# Side-chain swaps in a nanobody against a DUF6916 protein

The binder covers a largely nonpolar surface on a DUF6916 domain-containing protein from Pseudomonadota, formed by a helix near the N-terminus and neighboring loops and strands. It is a 119-residue nanobody with three binding loops, CDR1 to CDR3. All structures and effects described here are computational predictions, and none has been tested experimentally.

Target sequence: MHPSLELFTPLLGTDFTVETQAGPVVLRLEGCTEAPRRGLPEQFRAPLSLIFSGPRQPILAQDNFAVEHPVLAHQVWCIAPVMPPLPGTQGSVATPPDRQRYQVLFA

Starting binder: QVQLQESGGGLVQAGGSLRLSCAASGITISDNYVAWYRQTPGKQRERIAIILIDGDTNYVDSVKGRFTISRDDAKNTMYLQMNSLIPEDTAVYYCNLIDIRRGRVEQFWGRGTQVTVSS

This is the structural model for those sequences.
């Protein structure tokens, strides 16, 4: 499976099941964007950032997790909890304030 | 209301070919993700091929280059062309339709068709 904006954009708002030692945790895809290159040469693809929201409990510590989705089938991704964007940050993906925010970054 | 009906399974010799069909009613396949799964006894269902909404296809490595998923929107039917079959392809094959347009992911399944590849 090759990650891309074209692959993930139709999946916005859908549920991804993350397998944990304490059982499955359901995350919702809130956004997918290309991250700034910040000097990365054009022969390399731009980084792809996925923003998810999940329940406040349990909080997933950064790790590699098995992830299931009907369209993608089985994946293994590094999922990291991240802070909400600072107020006034333009173009950032919003997450509901009552949910925990996570990022998956593909280089 | 939604029904998926597989056909085209059967017994075939190794190296042979088989074409599976899956006719859909109660839902339009062109608006949805369509996939084929297979299952051998004692194992979980494995997705082997999918057509994404943009028309791109994806395959698991074990069937890539031998199997081709396709659809005929006018007939509301998806297909799996299986070439160069090997005994390890013996399984029950299921068609699968994934409907996202209803505000969540909902899956529909056919009843399955047996494919048996003899050596």
């Amino acid at each position: 499976m090759h990650p891309s904006l074209e692959l993930f954009t139709p999946l916005l708002g859908t549920d991804f099941t993350v397998e944990t030692q304490a059982g499955p945790v359901v995350l919702r895809l809130e956004g997918c964007t290309e991250a700034p290159r910040r000097g990365l040469p054009e022969q390399f693809r731009a980084p792809l950032s996925l923003i998810f929201s999940g329940p406040r409990q349990p909080i997933l510590a950064q790790d590699n997790f098995a992830v299931e989705h009907p369209v993608l089938a089985h994946q293994v991704w590094c999922i990291a909890p991240v802070m909400p964007p600072l107020p006034g940050t333009q173009g950032s993906v919003a997450t509901p304030p009552d949910r925990q925010r996570y990022q998956v970054l593909f280089a | 209301q939604v029904q998926l009906q597989e056909s085209g399974g059967g017994l075939v010799q190794a190296g042979g070919s088989l074409r599976l069909s899956c006719a859909a009613s109660g839902i339009t396949i062109s608006d949805n993700y369509v996939a084929w799964y297979r299952q051998t006894p004692g194992k979980q269902r494995e997705r082997i091929a999918i057509i994404l909404i943009d028309g791109d296809t994806n395959y698991v490595d074990s069937v890539k280059g031998r199997f081709t998923i396709s659809r005929d929107d006018a007939k509301n039917t998806m297909y799996l062309q299986m070439n160069s079959l090997i005994p390890e392809d013996t399984a029950v094959y299921y068609c699968n339709l994934i409907d996202i347009r209803r505000g969540r992911v909902e899956q529909f399944w056919g009843r399955g068709t047996q494919v048996t590849v003899s050596s």

Numbering is sequential along each chain and follows no antibody scheme. Every swap is in the binder, and each mutant is built from and compared with the incumbent, the best design so far.

## 1. Y33W

Y33 in CDR1 rests against target loop residue V71. After Y33W, the binder is predicted to lose affinity relative to the incumbent. The mutant cannot be placed reliably on the target, perhaps because the double ring is too bulky here.

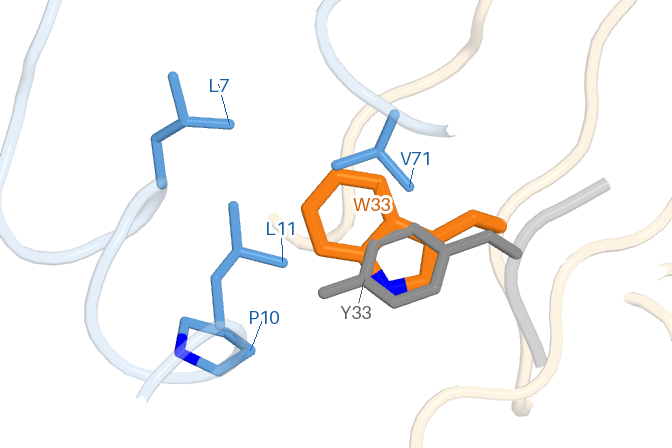
Y33W beside target L7, P10, L11 and V71, with the old side chain gray, the new one orange and target residues blue. Here and below, any dashes link polar atoms that lie close in one sampled model; the description keeps to bonds found in a majority of the models.

## 2. I100F

I100 in CDR3 grazes target P10, L11 and V71. Due to I100F, the modelled interaction is severely undermined. No dependable binding position emerges, suggesting too little room for a rigid ring.

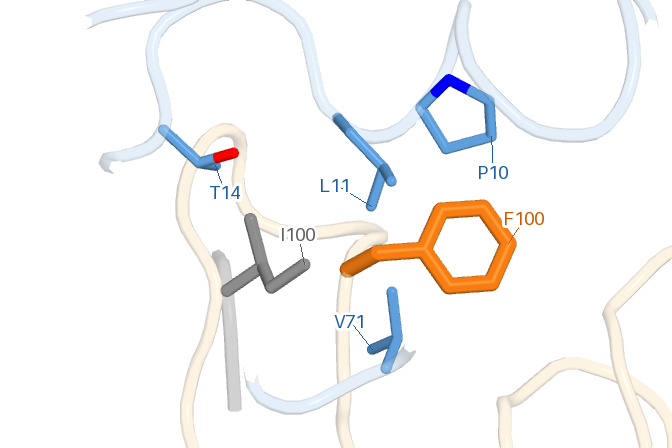
I100F beside target P10, L11, T14 and V71.

## 3. Y33R, I98A, I100R

Y33 contacts target V71, CDR3 residue I98 lies against target P70 and V71, and I100 skims the same patch. If the binder takes on Y33R, I98A and I100R, its predicted engagement is greatly impaired. Its placement becomes uncertain. Adding charges while removing nonpolar bulk probably suits this hydrophobic surface poorly.

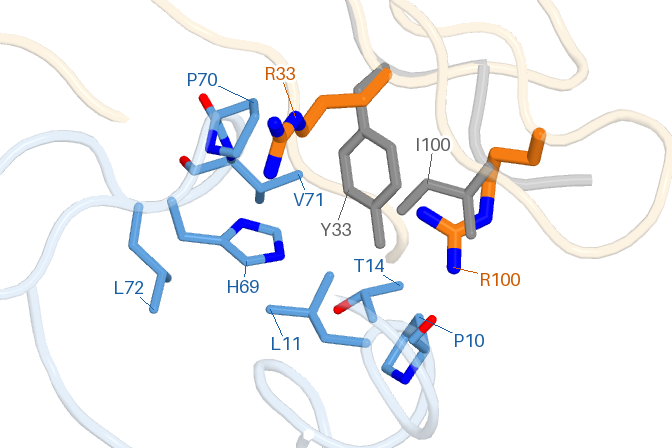
Y33R and I100R, overlaid on the earlier design's pose, near target P10, L11, P70 and V71.

## 4. I50M, D54R, Q107L

In CDR2, I50 contacts target V71 and D54 sits near the like-charged target E6; Q107 in CDR3 meets target P70. Introducing I50M, D54R and Q107L sharply decreases predicted affinity. No reliable complex is modelled, so any benefit from reversing the charge near E6 cannot be judged.

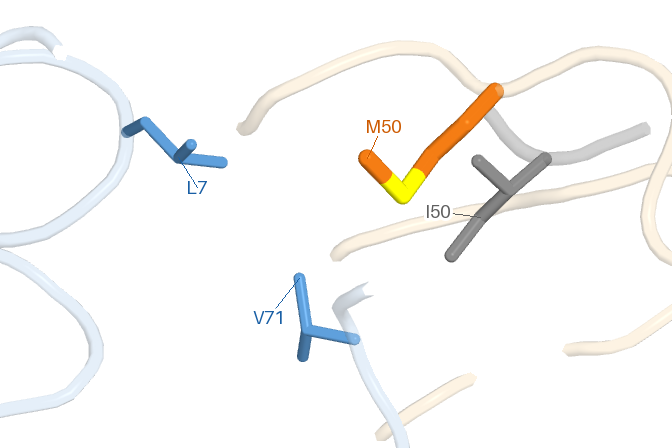
I50M beside target L7 and V71.

## 5. I53L

I53 in CDR2 has no persistent target contact. After I53L, the binder shows a predicted gain in affinity, and this mutant becomes the incumbent. L53 settles against P10 in the target helix. Leucine branches farther from the backbone than isoleucine, which may help it reach the nonpolar proline ring.

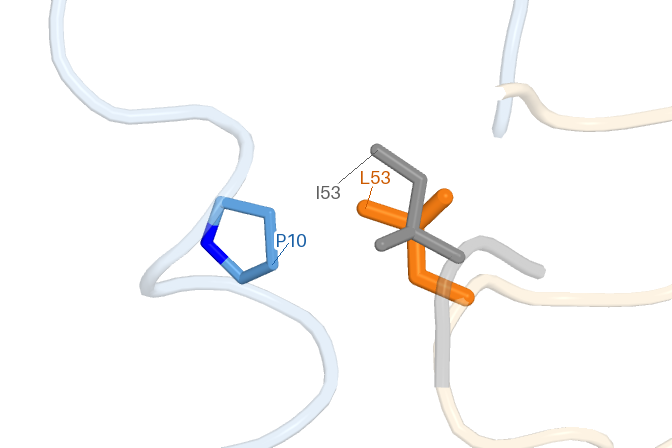
I53L beside target P10.

## 6. I50W, N58W, G103A

I50 contacts target V71, N58 in CDR2 contacts target M1, and G103 in CDR3 brushes target L12, G13 and T14. Due to I50W, N58W and G103A, the modelled interaction is badly undermined. The binding geometry is unresolved. All three swaps add bulk, making crowding a plausible cause.

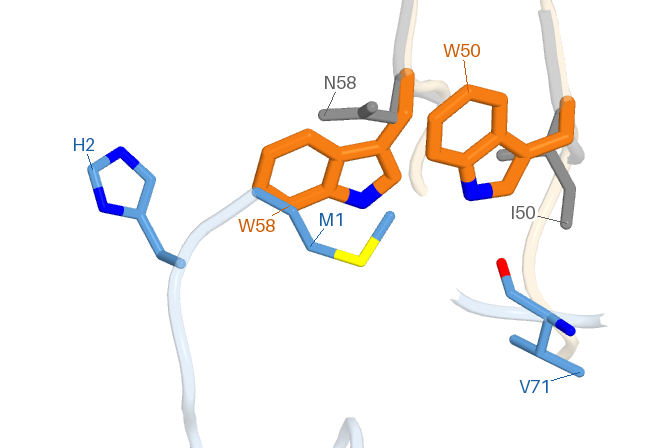
I50W and N58W, overlaid on the earlier design's pose, near target M1, H2 and V71.

## 7. Y33H

Y33 still lies against target V71. If the binder takes on Y33H, its engagement is expected to be greatly impaired. The mutant finds no convincing position, possibly because histidine's smaller, more polar ring covers the valine poorly.

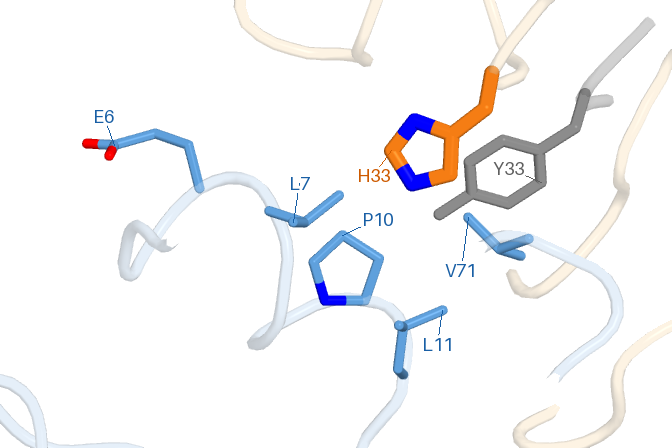
Y33H beside target E6, L7, P10, L11 and V71.

## 8. Y33F

Y33F removes only the hydroxyl from the ring touching target V71. Introducing it leaves predicted affinity essentially unchanged, and the incumbent stays. F33 contacts target P10 and L11 as well as V71. The six-membered ring appears to matter, while the hydroxyl seems dispensable.

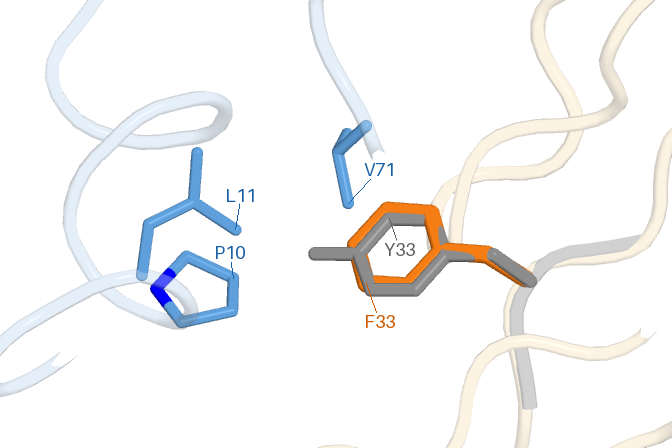
Y33F beside target P10, L11 and V71.

## 9. Y33L, L53A, G103S

Y33 meets target V71, L53 meets target P10, and G103 skims target L12 to T14. After Y33L, L53A and G103S, the binder shows a large predicted loss in affinity. Its position is poorly defined. Losing the ring and shortening L53 may both weaken nonpolar packing, though the effects are inseparable.

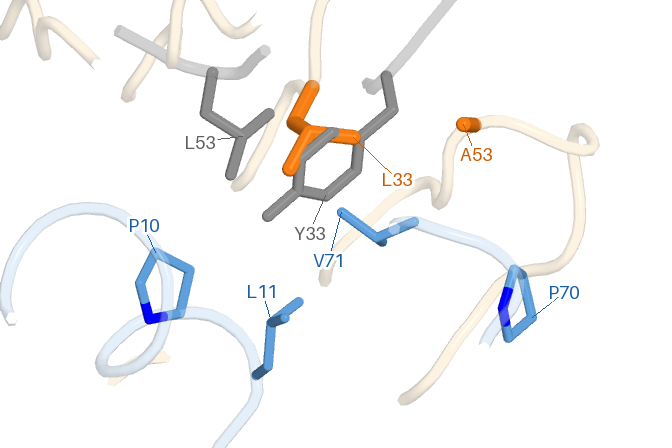
Y33L and L53A near target P10, L11, P70 and V71.

## 10. N58I, I100V, R101E

N58 contacts target M1, I100 now rests on target P10 and L11, and R101 in CDR3 has no steady partner on the target. Due to N58I, I100V and R101E, the modelled interaction is reinforced, and all three enter the incumbent.

I58 only grazes M1, V100 lightly touches target P10, L11, T14 and V71, and E101 makes no lasting contact. Binder framework residue R47 loses its hydrogen bond to the target P70 backbone. These contacts do not explain the gain.

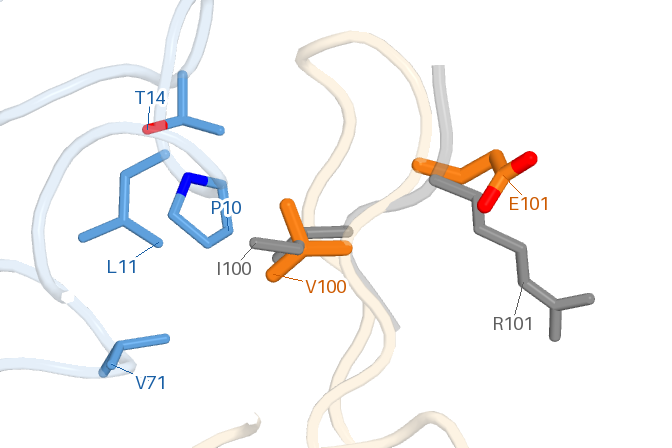
I100V and R101E near target P10, L11, T14 and V71.

## 11. Y33L, I50L, L53F

Y33 and I50 both contact target V71, while L53 contacts target P10. If the binder takes on Y33L, I50L and L53F, its predicted engagement is severely impaired. No trustworthy arrangement results. All three replacements are hydrophobic, so shape probably matters alongside nonpolar character.

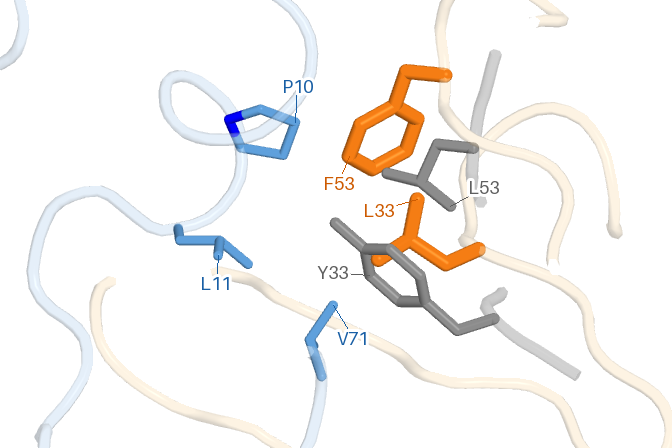
Y33L and L53F near target P10, L11 and V71.

## 12. Y33F, L53P, G103R

Y33 and L53 touch target V71 and P10, respectively, and G103 brushes target L12 to T14. Introducing Y33F, L53P and G103R greatly decreases predicted affinity.

F33 contacts target P10, L11 and V71, P53 retains P10, and R103 presses against the like-charged target R28. Binder D54 now touches target E6, while binder I50 loses V71. Since Y33F alone was neutral earlier, charge repulsion or a proline-altered CDR2 is the likelier cause.

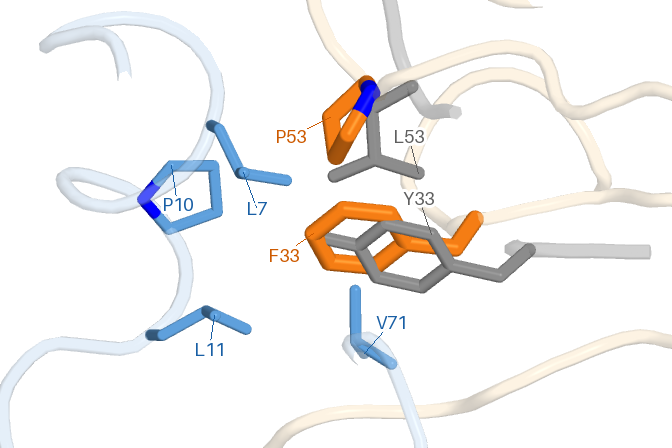
Y33F and L53P near target L7, P10, L11 and V71.

## 13. L52R, L53I, G103E

L52 in CDR2 lies against target L7, L53 against target P10, and G103 near target L12 to T14. After L52R, L53I and G103E, predicted affinity falls far below the incumbent's. The mutant lacks a credible placement. It reverses the favorable I53L swap and puts a charge where leucine met leucine, and either could contribute.

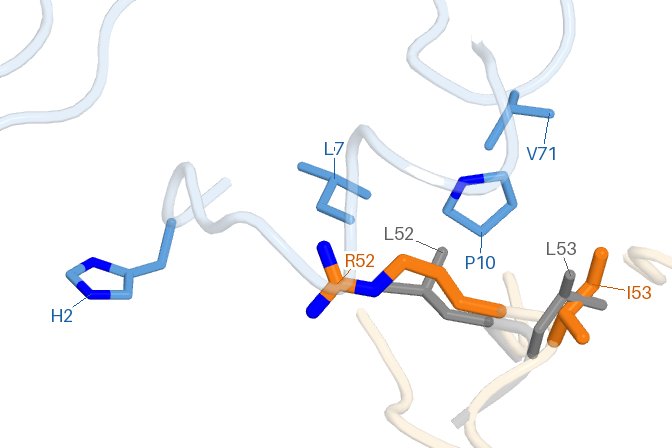
L52R and L53I, overlaid on the earlier design's pose, near target H2, L7, P10 and V71.

## 14. S30R, I58S, D99S

S30 in CDR1 and D99 in CDR3 lack steady target contacts, and I58 grazes target M1. Due to S30R, I58S and D99S, the modelled interaction is reinforced, making this mutant the incumbent.

R30 and S99 form no lasting contacts, and S58 still only brushes M1. Binder R47 regains its hydrogen bond to the target P70 backbone. That may help, but the effect seems indirect and cannot be assigned to one swap.

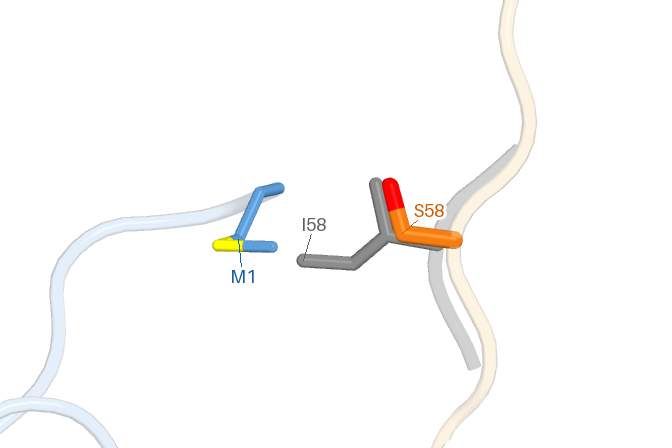
I58S beside target M1.

## 15. I50Y, G103F, V105P

I50 contacts target V71, G103 skims target L12 to T14, and V105 in CDR3 rests on target T14 and P70. If the binder takes on I50Y, G103F and V105P, its engagement is expected to be greatly impaired. The complex is poorly determined. The rings may crowd the interface, and proline may distort CDR3.

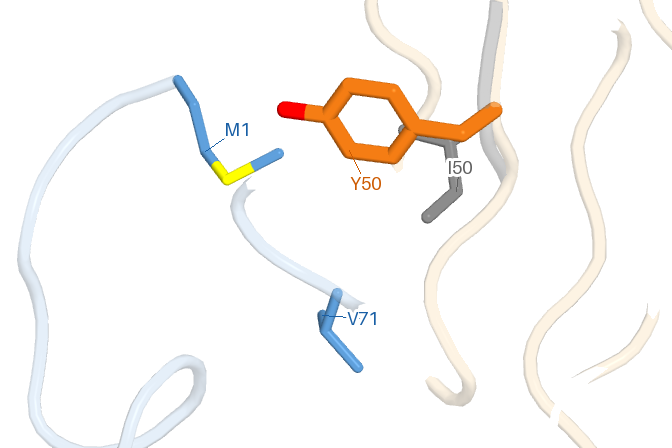
I50Y, overlaid on the earlier design's pose, near target M1 and V71.

## 16. Y33D, L52P, S58N

Y33 contacts target V71, L52 now contacts target M1 and L7, and S58 brushes M1. Introducing Y33D, L52P and S58N sharply decreases predicted affinity. No dependable placement remains. A charge facing valine and a proline constraining CDR2 are both plausible liabilities.

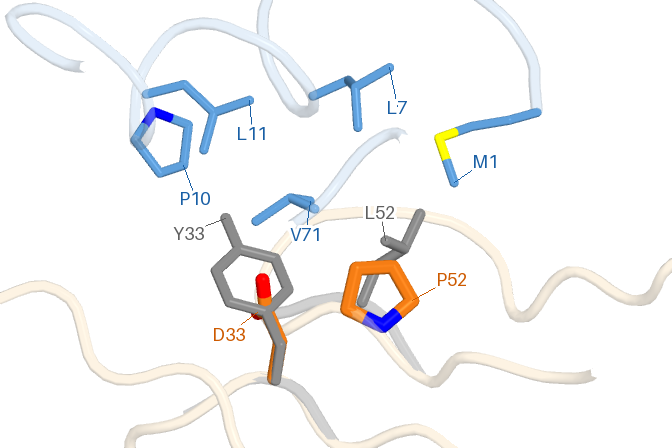
L52P and Y33D, overlaid on the earlier design's pose, near target M1, L7, P10, L11 and V71.

## 17. D31I, S58E, R102G

D31 in CDR1 and R102 in CDR3 have no persistent target contacts, while S58 grazes target M1. After D31I, S58E and R102G, the binder shows a predicted loss in affinity. E58 lightly touches target M1 and H2, and I31 and G102 gain no steady partners. The contacts leave the loss unexplained.

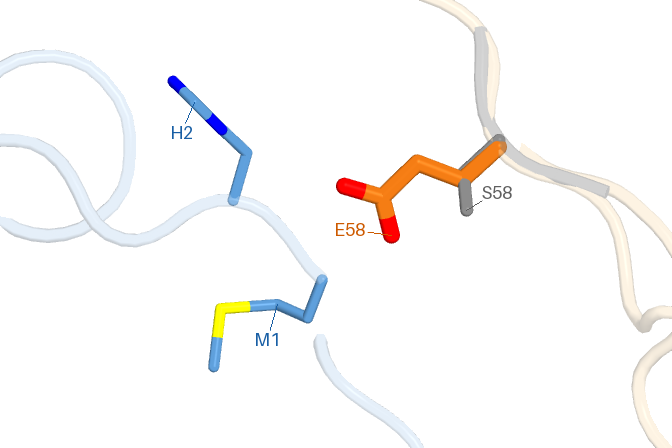
S58E beside target M1 and H2.

## 18. L53F, I98Y, G103D

L53 contacts target P10, I98 contacts target P70 and V71, and G103 borders target L12 to T14. Due to L53F, I98Y and G103D, the modelled interaction is severely undermined. The binder's position is uncertain, possibly because all three side chains grow where space is limited.

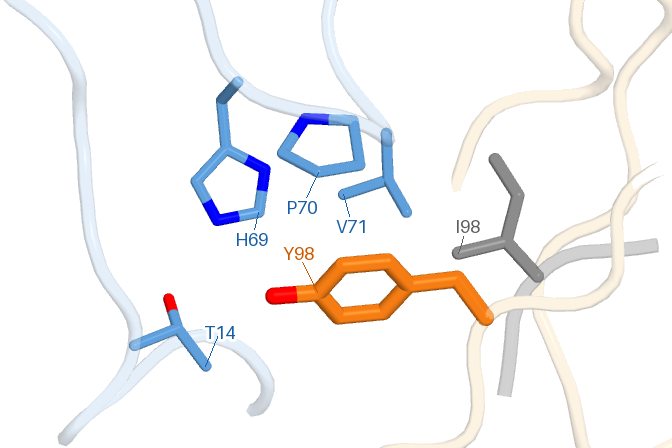
I98Y beside target T14, H69, P70 and V71.

## The best design and what the target favors

Mutant 14 is the overall best, with far stronger predicted binding than the start and a confidently modelled interface. It carries S30R, I53L, N58S, D99S, I100V and R101E.

Final binder: QVQLQESGGGLVQAGGSLRLSCAASGITIRDNYVAWYRQTPGKQRERIAIILLDGDTSYVDSVKGRFTISRDDAKNTMYLQMNSLIPEDTAVYYCNLISVERGRVEQFWGRGTQVTVSS

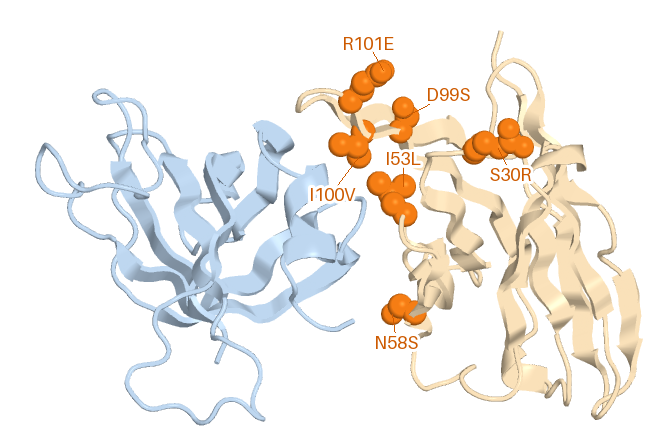
The whole final complex, with the target pale blue, the binder pale orange and side chains that differ from the start as orange spheres.

The predictions favor closely fitted nonpolar contacts around target P70 and V71. Binder Y33, I50 and I98 cover V71, while I98, V105 and Q107 meet P70, and R47 hydrogen-bonds to the backbone of both. Position 33 suits tyrosine or phenylalanine. At the target's N-terminal end, binder L52 covers M1 and L7, and L53, the only improvement traced to a single swap, reaches P10. Position 100 accommodates isoleucine or valine.

The predictions disfavor tryptophan or histidine at binder position 33 and phenylalanine at 100. More tentatively, they argue against adding charge over the nonpolar patch, putting proline in the contacting loops, or replacing I50, L52, I98 or G103, since these changes were tried only in combination. Binder D54 remains near the like-charged target E6, and whether relieving that mismatch alone would help is unknown.